# Fitting a Minibinder to the Helices of FliT

The binder covers a helical surface of the flagellar protein FliT from Morganellaceae, where leucines, isoleucines, a valine and a tryptophan lie among charged and polar side chains.

Target sequence: MDNKMDLLSAYQRILSLSEQMLNLAKNEKWDELVDMEITYLKAVEVISHSSISSTTSLSLQQKMTNILQIILDNENEIKKLLQKRLDELSKLIKQASQQQLLNDSYGQFPVEPYHNTLMNSTEQK

Starting binder, 84 residues: SSPSEQVEELVKRFYESKDPAEKAFILFEIARILLDNIGVTPEVIMSYIAAEKLIDKLKSGEPTDPKEVAEILQEALRLIKAAE

Here is the predicted structure of the unmutated complex.
Amino acid sequence: MDNKMDLLSAYQRILSLSEQMLNLAKNEKWDELVDMEITYLKAVEVISHSSISSTTSLSLQQKMTNILQIILDNENEIKKLLQKRLDELSKLIKQASQQQLLNDSYGQFPVEPYHNTLMNSTEQK
Amino acid sequence: SSPSEQVEELVKRFYESKDPAEKAFILFEIARILLDNIGVTPEVIMSYIAAEKLIDKLKSGEPTDPKEVAEILQEALRLIKAAE
């Protein structure tokens, strides 16, 4: 049990985890990112009942606020990387679906299942 | 419709679909809704990984275990409802 963990050290740990998560996302190591995200969320929960404003030093409050901004910037960048990857995969699936559509039937497709010609579909990945 | 209603409908369609490419598309759509409304979470990343694994199994002809993926989807639905 770490009774001596101060709030700044907790924020610095969360920052380190956030930076590791961004690196994992950049390297497309998504399984490792899941594990790191769980650790990150637990670390955030530990400090969730503490407030930057409870710190008596204005200089320290400014430092912790800056750390938090970097953490939020890292999360936003991870979101952009994941969105980009989801868009790429969605395009590949749509190409495969268009090949299947020419083989099966035409018309409007609401978001409903349609039959896929299994082994003969051109599916990338 | 609300994000949670959209995810619930997509989960129903996931269970009804016999097309692994459609299942992967549904997982990506759920991941996108979670990303837009909650952000980067383990559930969003797991949905993405599950969709990629389904595509890989399509290529190899291996059967999938949709129960494991469905458990991830049920947790994602719980989270989106809690966020609303």

Every structure here is modelled, and every effect on binding is a computational judgment of that interface, not a measurement. All mutations are in the binder, and each mutant is built on and compared with the running best, initially the starting design.

## The loops and helix 3

Q: Binder D19, in a loop, grazes target Y114. Is predicted binding preserved, improved, or reduced following D to G at position 19?

A: Reduced. The mutant has no reliable pose. So faint a contact hardly explains this, though glycine may loosen the loop.

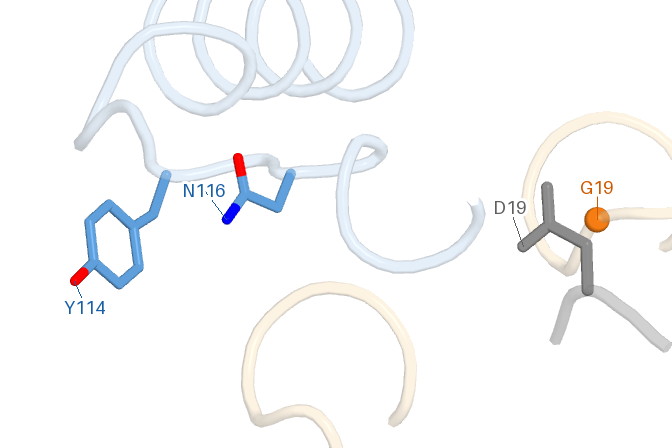
D to G at position 19 near target Y114 and N116, with the old side chain gray, the new orange and target residues blue. The close-ups each come from a single predicted structure, whose polar contacts are dashed; the text goes by what most predictions agree on, which may be fewer bonds.

Q: In binder helix 3, P42 rests on target E37, I38 and L41, while D56 and K59 make no lasting contact. With P to K at position 42, D to H at position 56 and K to D at position 59, would you classify predicted binding as increased, decreased, or unchanged?

A: Decreased, with no dependable placement. Losing proline's compact fit may matter, but the three effects cannot be separated.

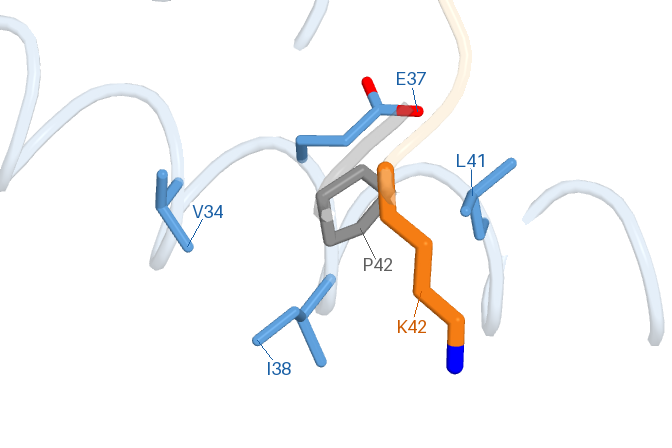
P to K at position 42, with target V34, E37, I38 and L41.

Q: Binder R32 and E52 form salt bridges with target D87 and R85, respectively, and E52 also meets target L89. Binder Y48 lies against target W30, L82, R85, L86 and L89, hydrogen-bonding to W30 and R85. Could you assess whether R to Q at position 32, Y to E at position 48 and E to I at position 52 make a better or a worse binder?

A: A worse binder, by prediction, with an uncertain pose. Removing both bridges while putting a charge among leucines is plausibly costly.

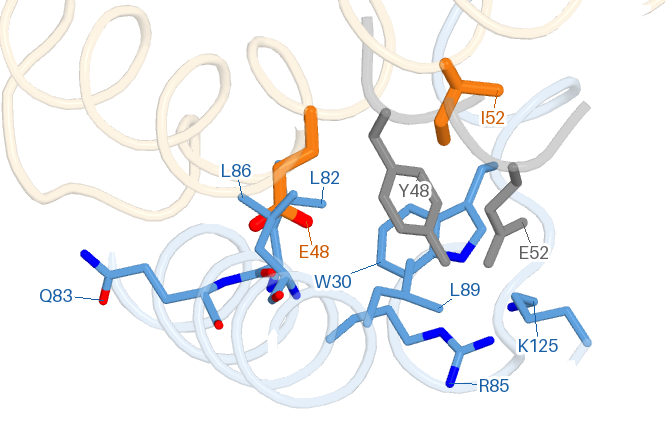
Y to E at position 48 and E to I at position 52, overlaid on the earlier pose near target W30, R85 and L89.

Q: Binder V40, in a loop, sits against target I78 and K79. Does Y in its place, V to Y at position 40, preserve, improve, or reduce modelled binding?

A: It reduces it, and no convincing pose emerges. The ring may be too large for the space valine occupies.

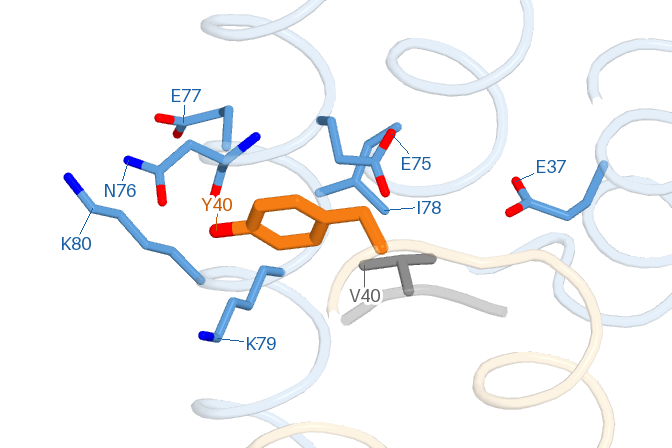
V to Y at position 40, overlaid on the earlier pose near target I78 and K79.

Q: Binder I45, on helix 3, touches target W30, L33 and V34. After I to L at position 45, is computed binding increased, decreased, or unchanged?

A: Greatly increased, making this the running best. The pose shifts, and L45 contacts target L33 and V34. Leucine has the same size but branches farther from the backbone, which may let the helices settle together more comfortably.

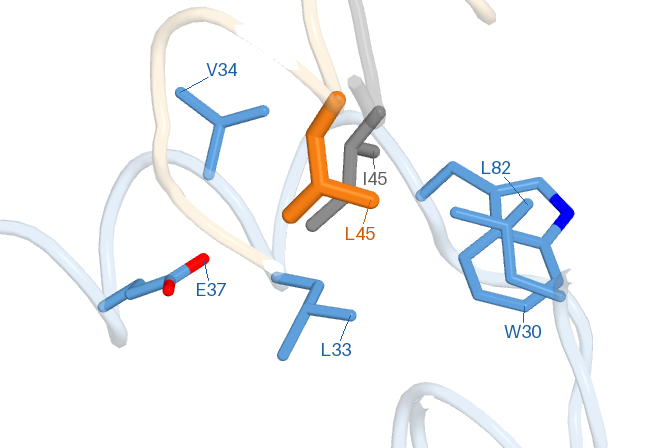
I to L at position 45, with target W30, L33 and V34.

## Helix 2 and the polar edge

Q: Binder E29, on helix 2, just brushes target S90. Would you expect E to D at position 29 to give a better or a worse binder?

A: A far worse one, as predicted. D29 has no steady partner, and binder R32 loses its packing against target L86. The charge is unchanged, so the shorter reach or aspartate's poorer fit in helices may be responsible.

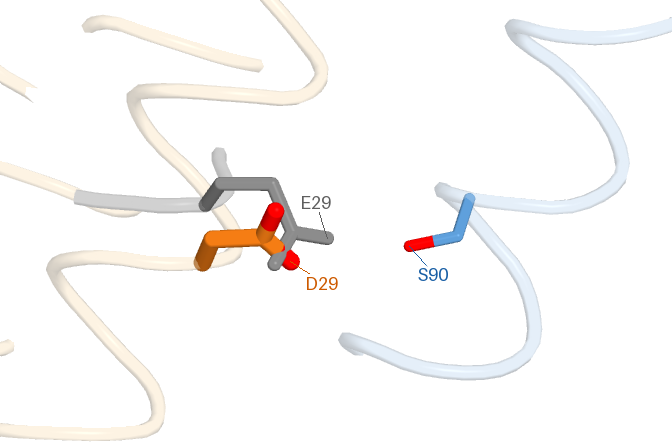
E to D at position 29, beside target S90.

Q: Binder F25 now leans on target I93, while binder K59 has no regular contact. Is predicted binding preserved, improved, or reduced following F to L at position 25 and K to M at position 59?

A: Much improved, and both mutations join the running best. L25 meets target S90, I93 and K94, M59 reaches target I93 and Y114, and binder A31 gains contact with target L86. Better nonpolar enclosure of I93 is a likely reason, though neither mutation can claim it alone.

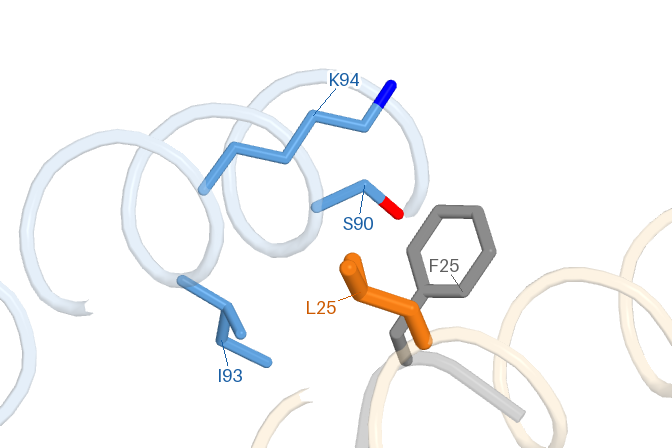
F to L at position 25, with target S90, I93 and K94.

Q: Binder R32 pairs its charge with target D87. How would you classify computed binding after R to M at position 32: increased, decreased, or unchanged?

A: Sharply decreased. M32 lies against target Q83 and L86, but that packing apparently cannot replace the salt bridge.

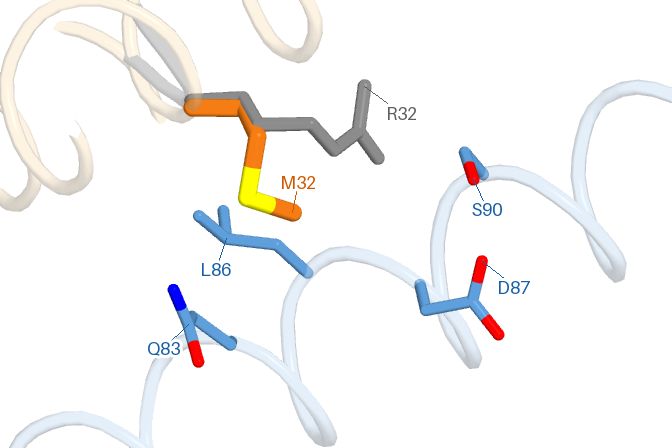
R to M at position 32, with target Q83, L86 and D87.

## The flanks of the interface

Q: Binder V40 contacts target I78 and K79, and binder I55 skims target I93 and Y114. Do V to R at position 40 and I to F at position 55 make a better or a worse binder?

A: A far worse one in the prediction, which cannot place it confidently. Crowding at position 40 would fit the tyrosine result, but F55 may contribute too.

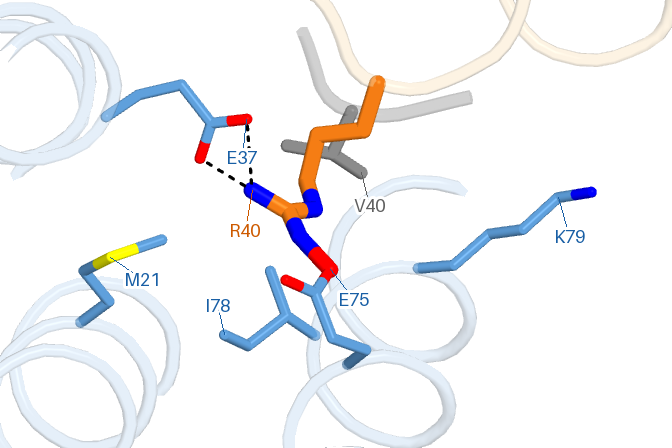
V to R at position 40, with target E37, I78 and K79.

Q: Binder E52 bridges to target R85, while binder I55 lightly touches target I93 and Y114. Is modelled binding preserved, improved, or reduced following E to L at position 52 and I to V at position 55?

A: Roughly preserved, so the running best stands. L52 meets target T122, and V55 grazes target I93, Y114 and L118. Target L82 gains packing from binder V40 and L45, plus a backbone hydrogen bond from binder Y48. Meanwhile, Y48 loses its hydrogen bond to target R85, and binder L35 and I49 lose target K79 and D31, respectively. Gains and losses seem to cancel.

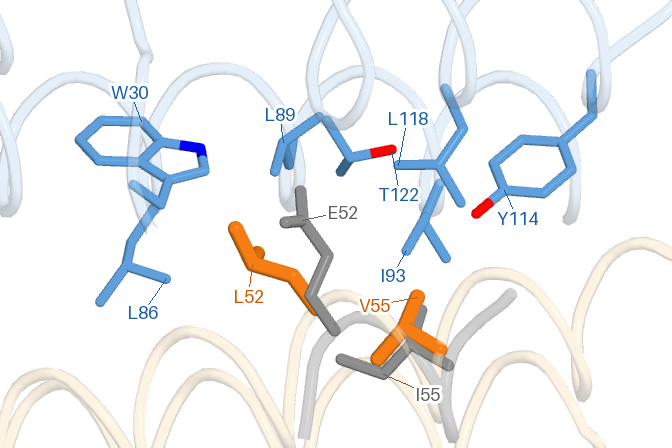
E to L at position 52 and I to V at position 55, with target I93, Y114, L118 and T122.

## The hydrophobic face and its rim

Q: Binder F28, on helix 2, covers target L86, L89, S90 and I93. Binder D56 touches target L118, and binder L77, on helix 4, has no stable target contact. With F to V at position 28, D to K at position 56 and L to E at position 77, is predicted binding increased, decreased, or unchanged?

A: Increased, and all three carry forward. V28 touches only target L86, and neither K56 nor E77 holds a contact. However, binder Y48 gains target L89 and binder I55 settles on target I93. A smaller residue 28 may let its neighbours approach, though this mutant does not isolate it.

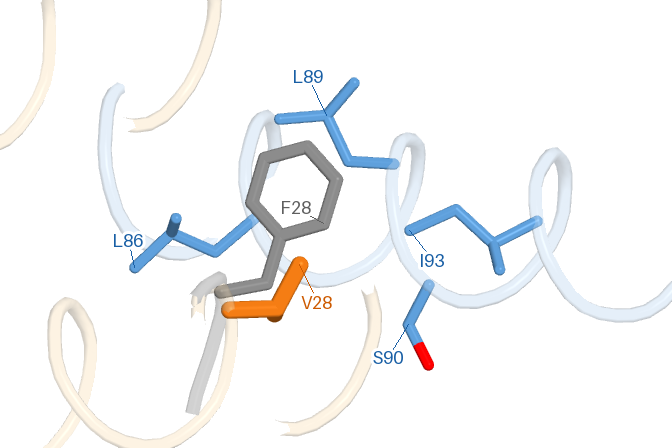
F to V at position 28, with target L86, L89, S90 and I93.

Q: Binder M46, on helix 3, rests on target V34. Could I trouble you to judge whether M to Y at position 46 makes a better or a worse binder?

A: Neither; predicted binding stays comparable, and M46 remains. Y46 also meets target V34, so the ring seems to add little.

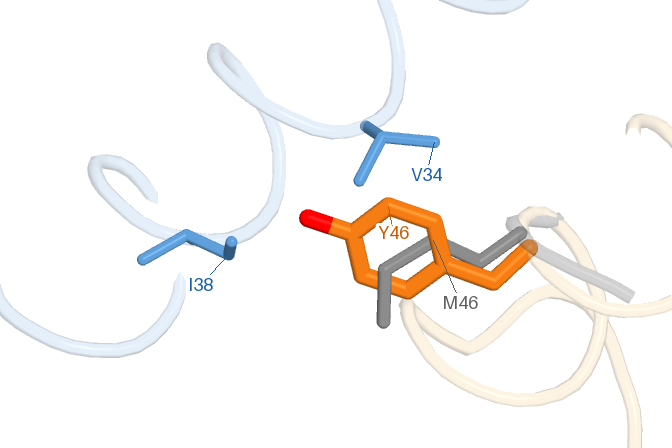
M to Y at position 46, with target V34 and I38.

Q: Binder A21, on helix 2, scarcely reaches target I93 and S97. Is computed binding preserved, improved, or reduced following A to S at position 21?

A: Essentially preserved, and A21 stays. S21 hydrogen-bonds to target S97, perhaps merely trading away a similar bond to water.

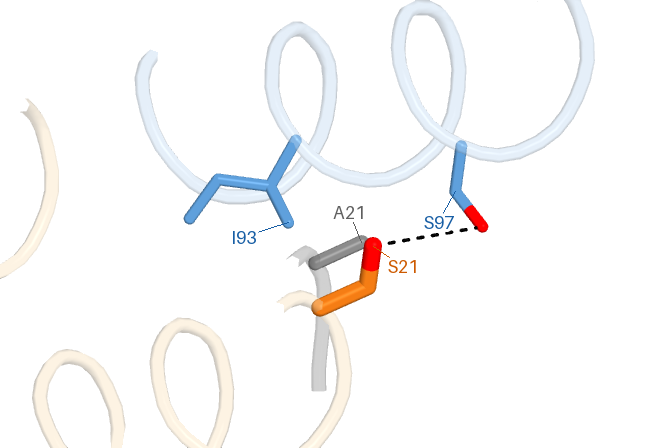
A to S at position 21, with target I93 and S97.

Q: Binder L45 nestles against target L33 and V34. Would you classify modelled binding after L to W at position 45 as increased, decreased, or unchanged?

A: Greatly decreased. W45 keeps those partners and adds target W30 and L82, but its bulk probably disturbs the fit between helices. Touching more residues need not mean packing better.

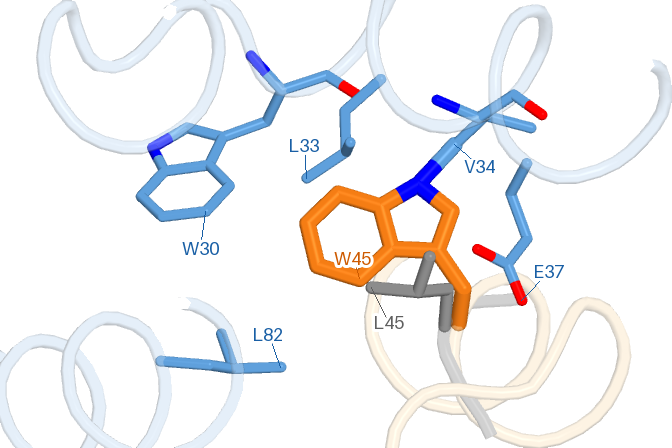
L to W at position 45, with target W30, L33, V34 and L82.

Q: Binder V28 sits on target L86. Does V to Y at position 28 give a better or a worse binder?

A: A worse one, by prediction. Y28 spans target L86, L89 and I93, but binder R32 loses target L86 and binder Y48 loses target L89. Like the earlier phenylalanine, this ring may obstruct its neighbours.

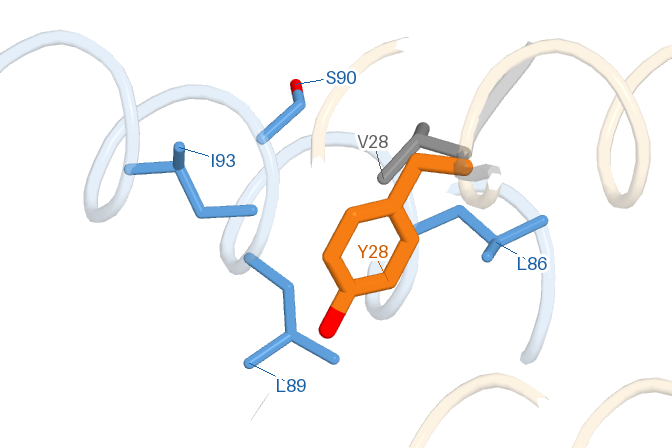
V to Y at position 28, with target L86, L89 and I93.

Q: Binder M46 touches target V34, and binder E77 has no steady partner. Binder Y48 lies among target W30, L82, R85, L86 and L89, hydrogen-bonding to R85. Is predicted binding preserved, improved, or reduced following M to L at position 46, Y to F at position 48 and E to L at position 77?

A: About preserved, so none is kept. L46 still meets target V34, and L77 makes no lasting contact. F48 loses the hydrogen bond and target L89, which binder E52 picks up, while binder V40 and L45 gain target L82. The ring may matter more than its hydroxyl.

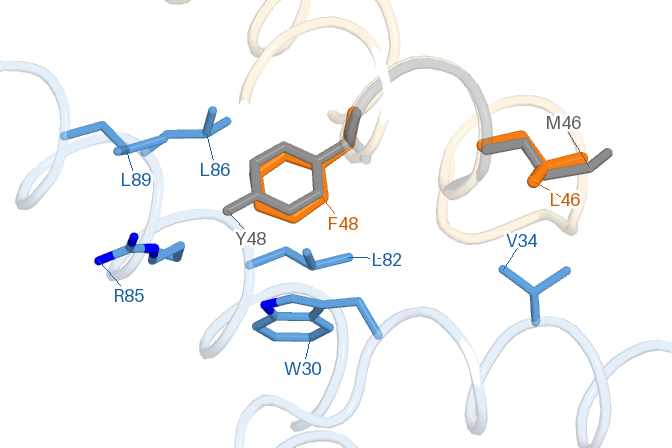
Y to F at position 48 and M to L at position 46, with target W30, V34, L82 and R85.

## The whole interface

The overall best carries L25, V28, L45, K56, M59 and E77. Its interface is confidently modelled, and its predicted binding is far better than the start's.

Final sequence: SSPSEQVEELVKRFYESKDPAEKALILVEIARILLDNIGVTPEVLMSYIAAEKLIKKLMSGEPTDPKEVAEILQEAERLIKAAE

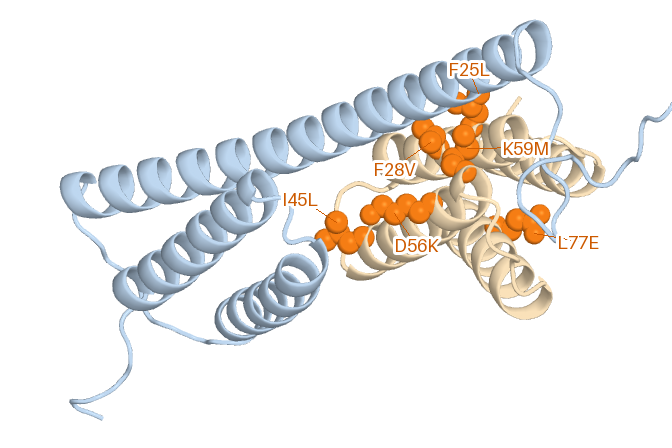
The final complex, with the target pale blue, the binder pale orange and side chains that differ from the start as orange spheres.

The predictions favor a closely fitted nonpolar face on the binder: leucine at 45 against target L33 and V34, a compact valine at 28 against target L86, and an aromatic ring at 48 between target W30 and L86. Leucine at 25 and methionine at 59 are favored as a pair around target I93.

Along the edges, they favor keeping binder R32 opposite target D87, together with binder E29, D19, V40 and, less certainly, P42. Binder positions 21 and 46 tolerate the alternatives tried, as do 52 and 55 when changed together to leucine and valine. The changes to avoid are large side chains at 28, 40 and 45, glycine at 19, a shorter acid at 29, loss of the positive charge at 32 and, probably, a charge at 48.